# Side-chain swaps in a minibinder against a Marinobacter tetratricopeptide repeat protein

The target was a tetratricopeptide repeat protein from Marinobacter.

Target sequence: MQTNPELAKSFAREGQLALEQGRKNAAVEAWQKAVELDPGNAVVVNNLALVMKDQHRFAEAAKLLEAGISGSPDVAELHYNLAVIAELYLLELDKALTHYNRYRALTEEDNKLVTGWIADLERRLQ

Starting minibinder sequence: DFRPALRYMIKYLEANPFDKEDAYLTFEGILDRYFYANGYSEEEAEEHLERILDPVSESETKEEAIAVLRKLLAEE

This is the structural model for those sequences.
């Protein structure tokens, strides 16, 4: 008998298998169910958001990433993906800058590309 | 699909005074972020960068640059 945590894991696995088989719509359906049952699973949140981005569902992806960050605020990839979607697809530049900064702070590598992106956004937001 | 990047460039031009050199650098930066986020190879990125920026670089006014970008947007 599956419990809610076990059911969430089952849907997460189903989504991963569907994606590996190239079945993006099936992956989305399974991962949406997984997120409903476990909204703080950063891996599922990140994977679902990226597929939603590819499907041009930018606002949905951003809301999903924000919810995931609430549960897992130190997962750098969530901040990166939210920053990219906010800047390039939603044109919400203040939000993008906030999350690019968080991404840079959470990664230990000196990412010269991200540093340049942050400087560029800061100039335009003056 | 470059439509998001092209819309971003148009929004930039609508909100800011036109300076040809500033516009070129800003658009190059937007495209670089787009290429990186979407996993383009350096060769693919250079080809698309030239295709988009070359006609924009020939523009002398804000209105010409927006028209070029809108034409590119319609072709995507």
């Amino acid at each position: 008998m599956q419990t809610n945590p076990e059911l969430a894991k089952s849907f997460a696995r189903e989504g991963q298998l569907a994606l590996e088989q190239g079945r993006k719509n099936a992956a989305v359906e399974a991962w949406q169910k997984a997120v409903e049952l476990d909204p703080g699973n950063a891996v599922v949140v990140n994977n679902l958001a990226l597929v939603m981005k590819d499907q041009h569902r930018f606002a949905e992806a951003a809301k999903l990433l924000e919810a995931g960050i609430s549960g897992s605020p130190d997962v750098a990839e969530l901040h990166y993906n939210l920053a990219v979607i906010a800047e390039l697809y939603l044109l919400e530049l203040d939000k993008a800058l906030t999350h690019y900064n968080r991404y840079r702070a959470l990664t230990e590598e000196d990412n010269k590309l991200v540093t340049g992106w942050i400087a560029d956004l800061e100039r335009r937001l003056q | 699909d470059f439509r998001p990047a092209l819309r971003y460039m148009i929004k930039y031009l609508e909100a800011n005074p036109f300076d040809k050199e500033d516009a070129y650098l800003t658009f190059e930066g937007i495209l670089d972020r787009y290429f990186y986020a979407n996993g383009y190879s350096e060769e693919e990125a250079e080809e698309h960068l030239e295709r988009i920026l070359d006609p924009v670089s020939e523009s002398e006014t804000k209105e010409e640059a927006i028209a070029v970008l809108r034409k590119l947007l319609a072709e995507e």

All structures and binding outcomes described here were computed, not measured.

## Round 1: Pro4→Leu

Pro4→Leu, in the binder's first helix, was strongly disfavored by the calculation. The proline had rested against target Tyr89, whereas the leucine variant could not be placed reliably on the target. Leucine is longer and more flexible, so a compact ring may have fitted better beside that tyrosine. The starting sequence remained the working design.

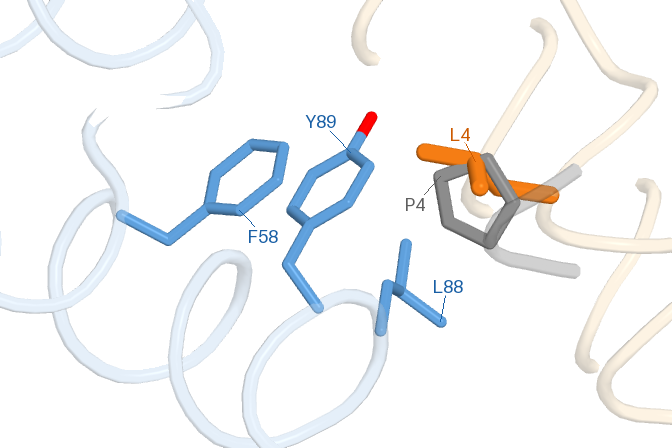
Pro4→Leu, with the old side chain in gray, the new one in orange, and target Phe58, Leu88 and Tyr89 in blue. In every panel, a dashed line is a polar contact in that particular model; some don't hold up in repeat predictions, and the text doesn't count them.

## Round 2: Lys11→Gln

Lys11→Gln, further along the first helix, was predicted to boost binding greatly. Lysine and glutamine both lay against target Leu91, so the contacts at this position did not explain the gain. One possibility is that a neutral amide was easier than a positive charge to accommodate next to a hydrophobic leucine. The swap entered the working design.

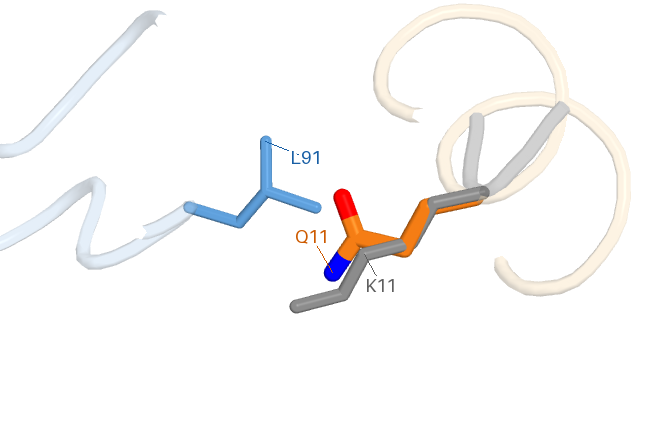
Lys11→Gln beside target Leu91.

## Round 3: Tyr8→Met

The first-helix swap Tyr8→Met sharply diminished predicted binding. In the working design, the tyrosine made hydrogen bonds to target Glu87 and Arg124 and nestled against Glu87, Leu88, Leu91 and Leu93. With methionine, no dependable binding arrangement emerged. Methionine can suit a leucine-rich surface, but it has neither a flat ring nor a hydroxyl, and either loss could have mattered. Tyr8 was kept.

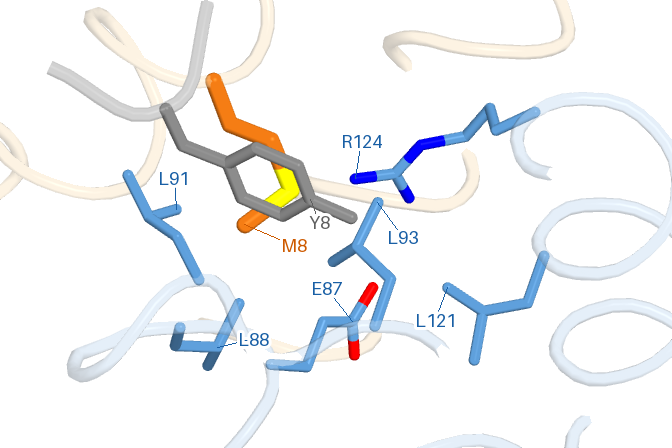
Tyr8→Met among target Glu87, Leu88, Leu91, Leu93, Leu121 and Arg124.

## Round 4: Arg33→Tyr

The calculation heavily disfavored Arg33→Tyr, in the binder's second helix. The arginine had formed salt bridges with target Glu87 and Asp120 and leaned against Trp117, although it also sat near the like charge of target Arg124. The tyrosine variant's placement was uncertain. Pairing with the acidic residues was probably worth more than relief from that repulsion, and the working design stayed as it was.

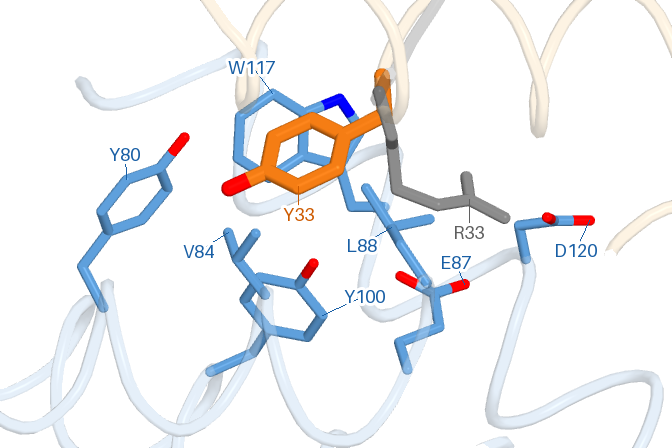
Arg33→Tyr, with the variant laid onto the earlier design's pose, near target Glu87, Tyr100, Trp117 and Asp120.

## Round 5: Arg33→Phe

Arg33→Phe was predicted to diminish binding severely. The model gave no trustworthy complex in which to inspect the new ring. Phenylalanine could in principle lie against target Trp117, as arginine had, but it could not replace the salt bridges to Glu87 and Asp120. Together with round 4, this suggested that aromatic bulk was no substitute for a long, positively charged side chain. Arg33 stayed.

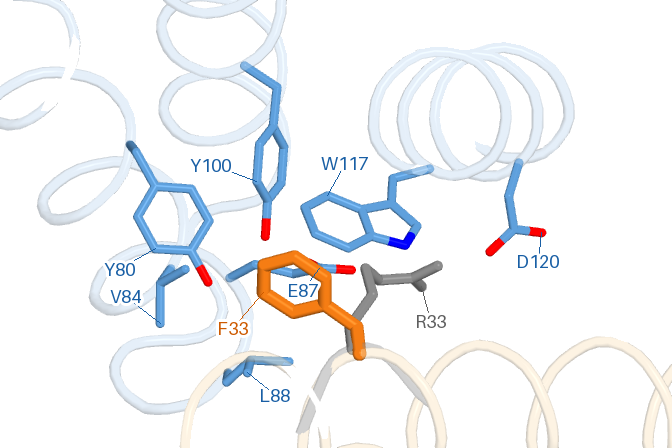
Arg33→Phe, with the variant superimposed on the earlier design's pose, near target Val84, Glu87, Trp117 and Asp120.

## Round 6: Tyr34→Lys

With Tyr34→Lys in the second helix, predicted binding fell steeply. The tyrosine had covered target Leu88 and Tyr89, and the lysine variant found no well-defined position on the target. A likely reason is that a broad ring suited this largely nonpolar patch, where a charged amine would be costly to bury. The swap was dropped.

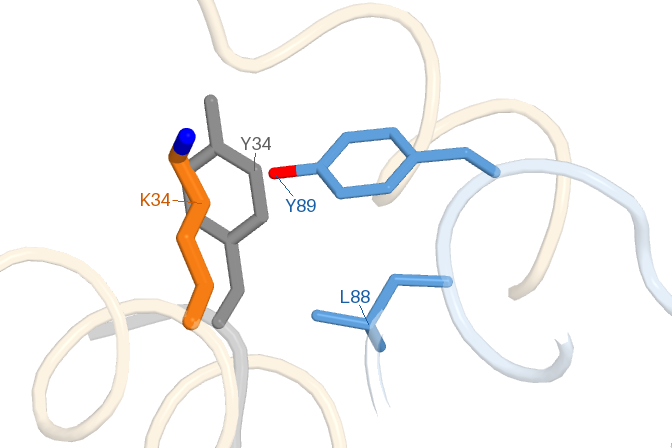
Tyr34→Lys next to target Leu88 and Tyr89.

## Round 7: Tyr8→Ala + Tyr12→Leu

The first-helix pair Tyr8→Ala + Tyr12→Leu was disfavored by a wide margin in the calculation. Binder Tyr8 had joined the target's leucine patch to Glu87 and Arg124, while binder Tyr12 had lain along that same arginine. With both rings gone, the complex could not be modelled with confidence. Round 3 made the loss of Tyr8 a plausible cause, but the effect of Tyr12→Leu was not isolated. Neither swap was carried forward.

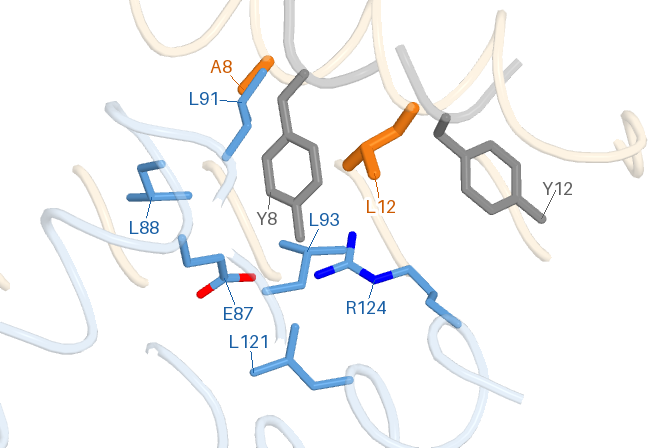
Tyr8→Ala + Tyr12→Leu with target Glu87, Leu88, Leu91, Leu93 and Arg124.

## Round 8: Ile30→Glu

Ile30→Glu, in the second helix, greatly diminished predicted binding. The isoleucine had only grazed target Leu88 and Arg124, and the variant had no reliable pose, so the contacts offered little explanation. Glutamate might have paired with target Arg124, but it may instead have put a poorly solvated charge beside Leu88 and near the acidic Glu87. The working design was unchanged.

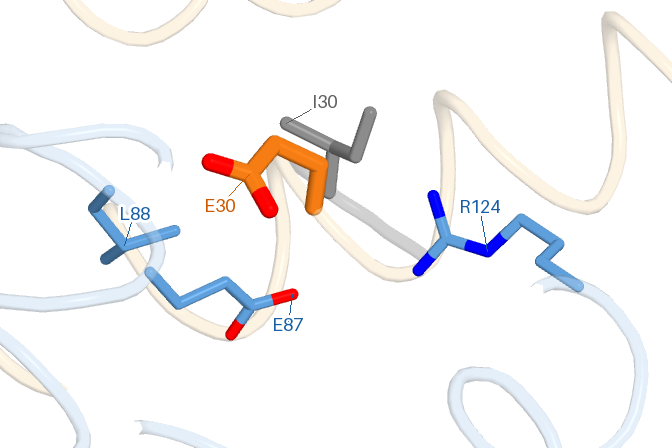
Ile30→Glu, with the variant overlaid on the earlier design's pose, near target Glu87, Leu88 and Arg124.

## Round 9: Tyr8→Leu

The calculation strongly disfavored Tyr8→Leu. How this variant would sit on the target was left unresolved. Leucine matched the hydrophobic character of target Leu88, Leu91 and Leu93, but it lacked the tyrosine's reach and could not hydrogen bond to Glu87 or Arg124. As with methionine, a greasy side chain alone appeared insufficient, and the swap was set aside.

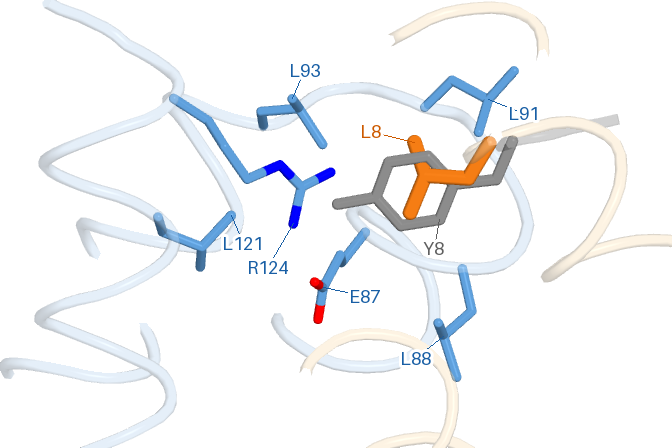
Tyr8→Leu facing target Glu87, Leu88, Leu91, Leu93 and Arg124.

## Round 10: Tyr8→Phe

Tyr8→Phe brought a large drop in predicted binding. Phenylalanine preserved the ring and removed only the hydroxyl, yet no convincing complex was obtained. This pointed to the hydrogen bonds with target Glu87 and Arg124 as an important part of the tyrosine's role, an inference that also fitted the methionine, alanine and leucine variants. The working design retained Tyr8.

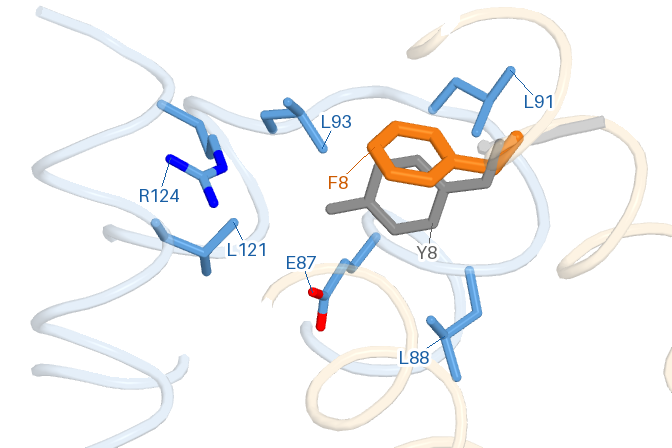
Tyr8→Phe alongside target Glu87, Leu88, Leu91, Leu93 and Arg124.

## Round 11: Ala37→Leu

Ala37→Leu, in the second helix, was favored by the calculation. Alanine had reached only target Val84, while leucine also met Leu50, Lys53, Asn81, Ile85 and Tyr89. It probably filled a partly hydrophobic hollow that the methyl group had left open.

Elsewhere, binder Arg33 gained packing and a hydrogen bond with target Tyr100, plus a hydrogen bond from its own backbone to target Tyr80. It gave up its packing against Glu87 and its salt bridge with Asp120, and binder Thr26 eased away from target Arg124. Leu37 joined Gln11 in the working design.

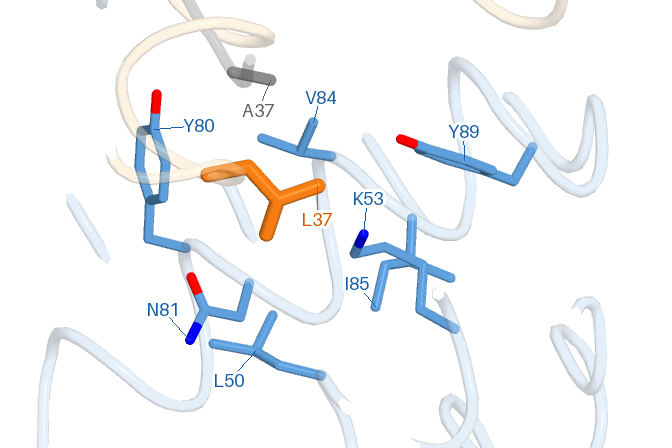
Ala37→Leu amid target Leu50, Lys53, Tyr80, Asn81, Val84, Ile85 and Tyr89.

## Round 12: Tyr34→Phe

Tyr34→Phe was predicted to diminish binding substantially. The binder shifted, and the new ring met target Tyr89 where the tyrosine had contacted Leu88. Binder Gln11 gained a hydrogen bond to the backbone of target Leu91. Binder Arg33 recovered its salt bridge with target Asp120, but lost its links to Tyr80 and Tyr100 and came close to the positive Arg124.

The Tyr34 hydroxyl had shown no hydrogen bond to the target, so it may have supported the pose indirectly. The swap was not kept.

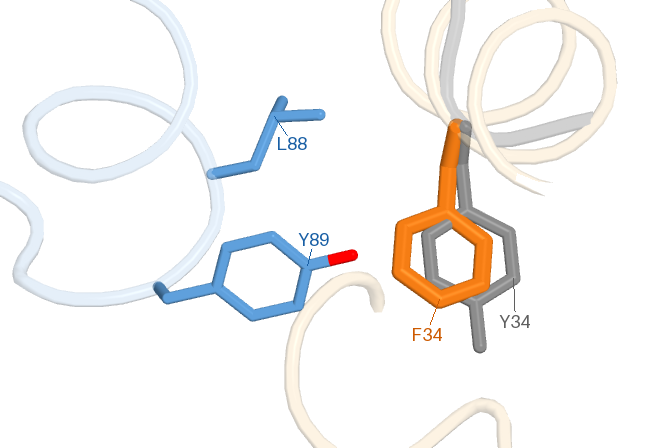
Tyr34→Phe, with the old binder laid onto the new pose, beside target Leu88 and Tyr89.

## Round 13: Ile30→Ala + Tyr36→Arg

The second-helix pair Ile30→Ala + Tyr36→Arg boosted predicted binding. Alanine, like isoleucine, only brushed target Leu88. Arginine preserved the tyrosine's contact with target Tyr80 and added a hydrogen bond to Tyr103, as a long chain with a polar tip is suited to do.

Nearby, binder Arg33 picked up target Val84, and binder Tyr34 traded target Leu88 for Tyr89. Binder Tyr8 and Leu37 lost touch with target Leu93 and Ile85, respectively. The new hydrogen bond may have helped, but neither swap was tested alone. Both passed into the working design.

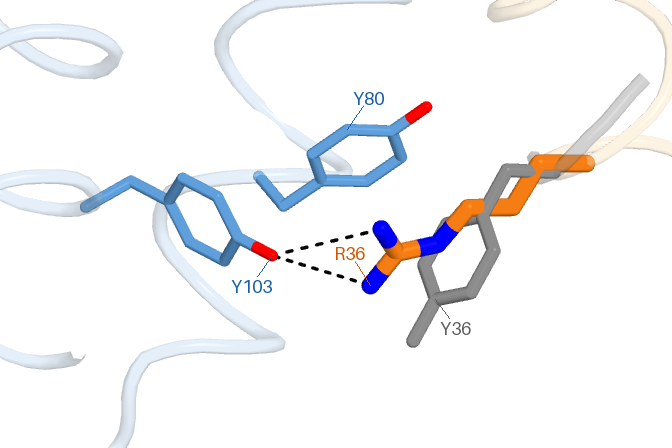
Tyr36→Arg with target Tyr80 and Tyr103.

## Round 14: Thr26→Ser

Thr26→Ser, in the second helix, left predicted binding essentially unchanged. Threonine had sat at the fringe of target Asp120 and Arg124. Serine formed a hydrogen bond to Asp120, and binder Tyr34 regained contact with target Leu88. A hydrogen bond at the rim of an interface often just replaces one to water, which may be why nothing was gained. The working design kept Thr26.

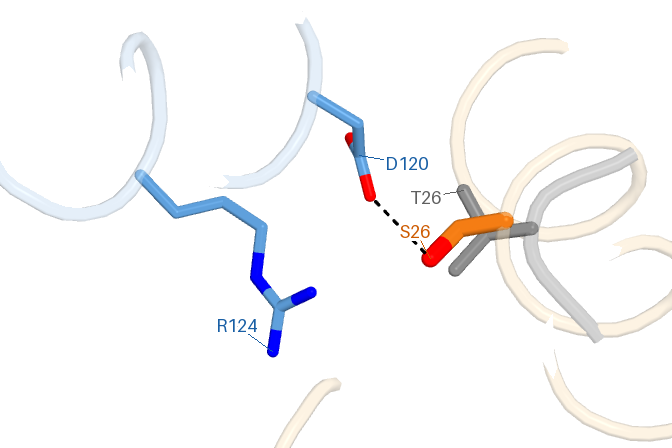
Thr26→Ser near target Asp120 and Arg124.

## Round 15: Asn38→His

Asn38→His, in the second helix, was heavily disfavored by the calculation. The asparagine had hydrogen bonded to target Lys53 and Tyr89, and the histidine variant could not be positioned with any certainty. Histidine can also donate and accept hydrogen bonds, but its larger ring probably could not reproduce the geometry of the small amide. Asn38 remained.

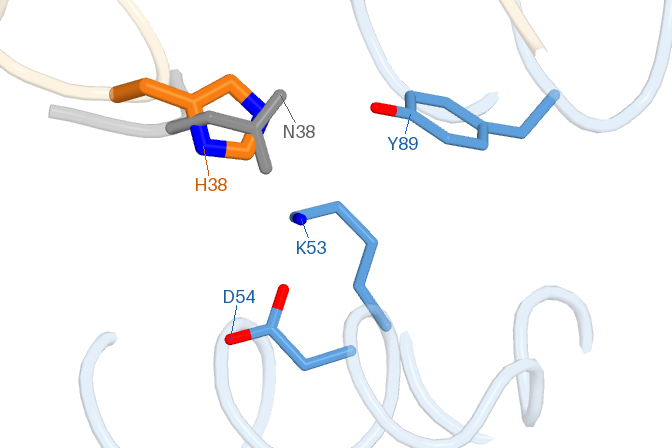
Asn38→His beside target Lys53, Asp54 and Tyr89.

## Round 16: Arg36→Met + Asn38→Leu

Arg36→Met + Asn38→Leu was predicted to diminish binding sharply. Each swap put a nonpolar side chain in place of a polar one, removing the groups that had linked binder Arg36 to target Tyr103 and binder Asn38 to target Lys53 and Tyr89. No credible bound arrangement resulted. Lost hydrogen bonding was a reasonable explanation, though the share of each swap was unknown. Both were discarded.

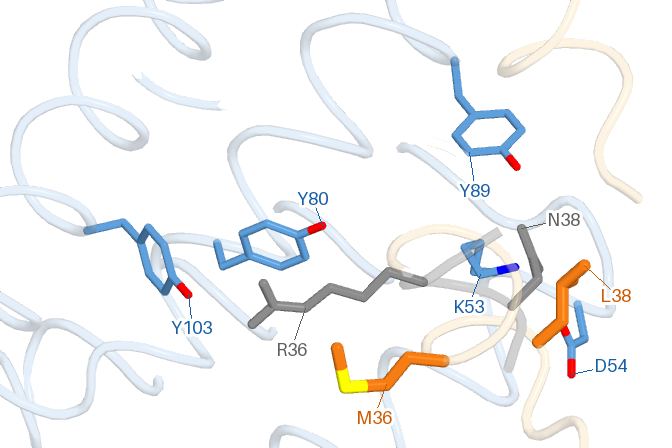
Arg36→Met + Asn38→Leu with target Lys53, Asp54, Tyr80, Tyr89 and Tyr103.

## Round 17: Leu37→Ile

The calculation was about neutral toward Leu37→Ile. Isoleucine maintained the contacts with target Leu50, Lys53, Asn81 and Val84, and reached Ile85 in place of Tyr89. The hollow seemed to accept either branching pattern in a hydrophobic side chain of this size. Leu37 stayed in the working design.

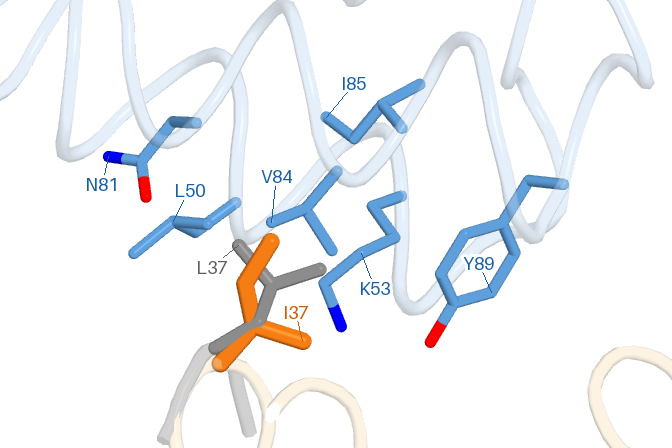
Leu37→Ile among target Leu50, Lys53, Asn81, Val84, Ile85 and Tyr89.

## The final design

The best design overall was the working design from round 13, carrying Lys11→Gln + Ile30→Ala + Tyr36→Arg + Ala37→Leu. It was strongly favored over the starting sequence by the calculation, and its interface was modelled with confidence.

Final sequence: DFRPALRYMIQYLEANPFDKEDAYLTFEGALDRYFRLNGYSEEEAEEHLERILDPVSESETKEEAIAVLRKLLAEE

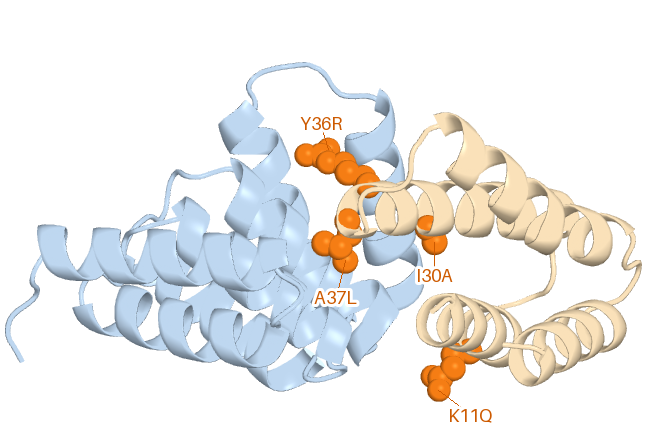
The whole final complex, with the target in pale blue, the binder in pale orange, and side chains that differ from the start as orange spheres.

## What this target wants from a binder

On the binder's first helix, the predictions favored tyrosine at position 8, with its ring against target Leu88 and Leu91 and hydrogen bonds to Glu87 and Arg124. They preferred neutral glutamine to lysine at position 11, beside target Leu91, and proline to leucine at position 4, beside target Tyr89. Binder Tyr12 lay against target Arg124 but was never varied alone.

On the second helix, they favored arginine at position 33, paired with target Glu87 and hydrogen bonded to Tyr100, and tyrosine at position 34, against target Tyr89. Position 37 did best with leucine or isoleucine in the hollow around target Leu50 and Val84, and position 38 with asparagine, bonded to target Lys53 and Tyr89. Binder Ala30 and Arg36 were favored as a pair, the arginine reaching target Tyr103, while position 26 accepted threonine or serine.

The predictions argued against removing the hydroxyl from binder Tyr8 or Tyr34, exchanging Arg33 for an aromatic ring, placing glutamate at position 30 or lysine at position 34, substituting histidine at position 38, and making positions 36 and 38 nonpolar together. Overall, they favored preserving the polar anchors while adding hydrophobic bulk where the target had room for it.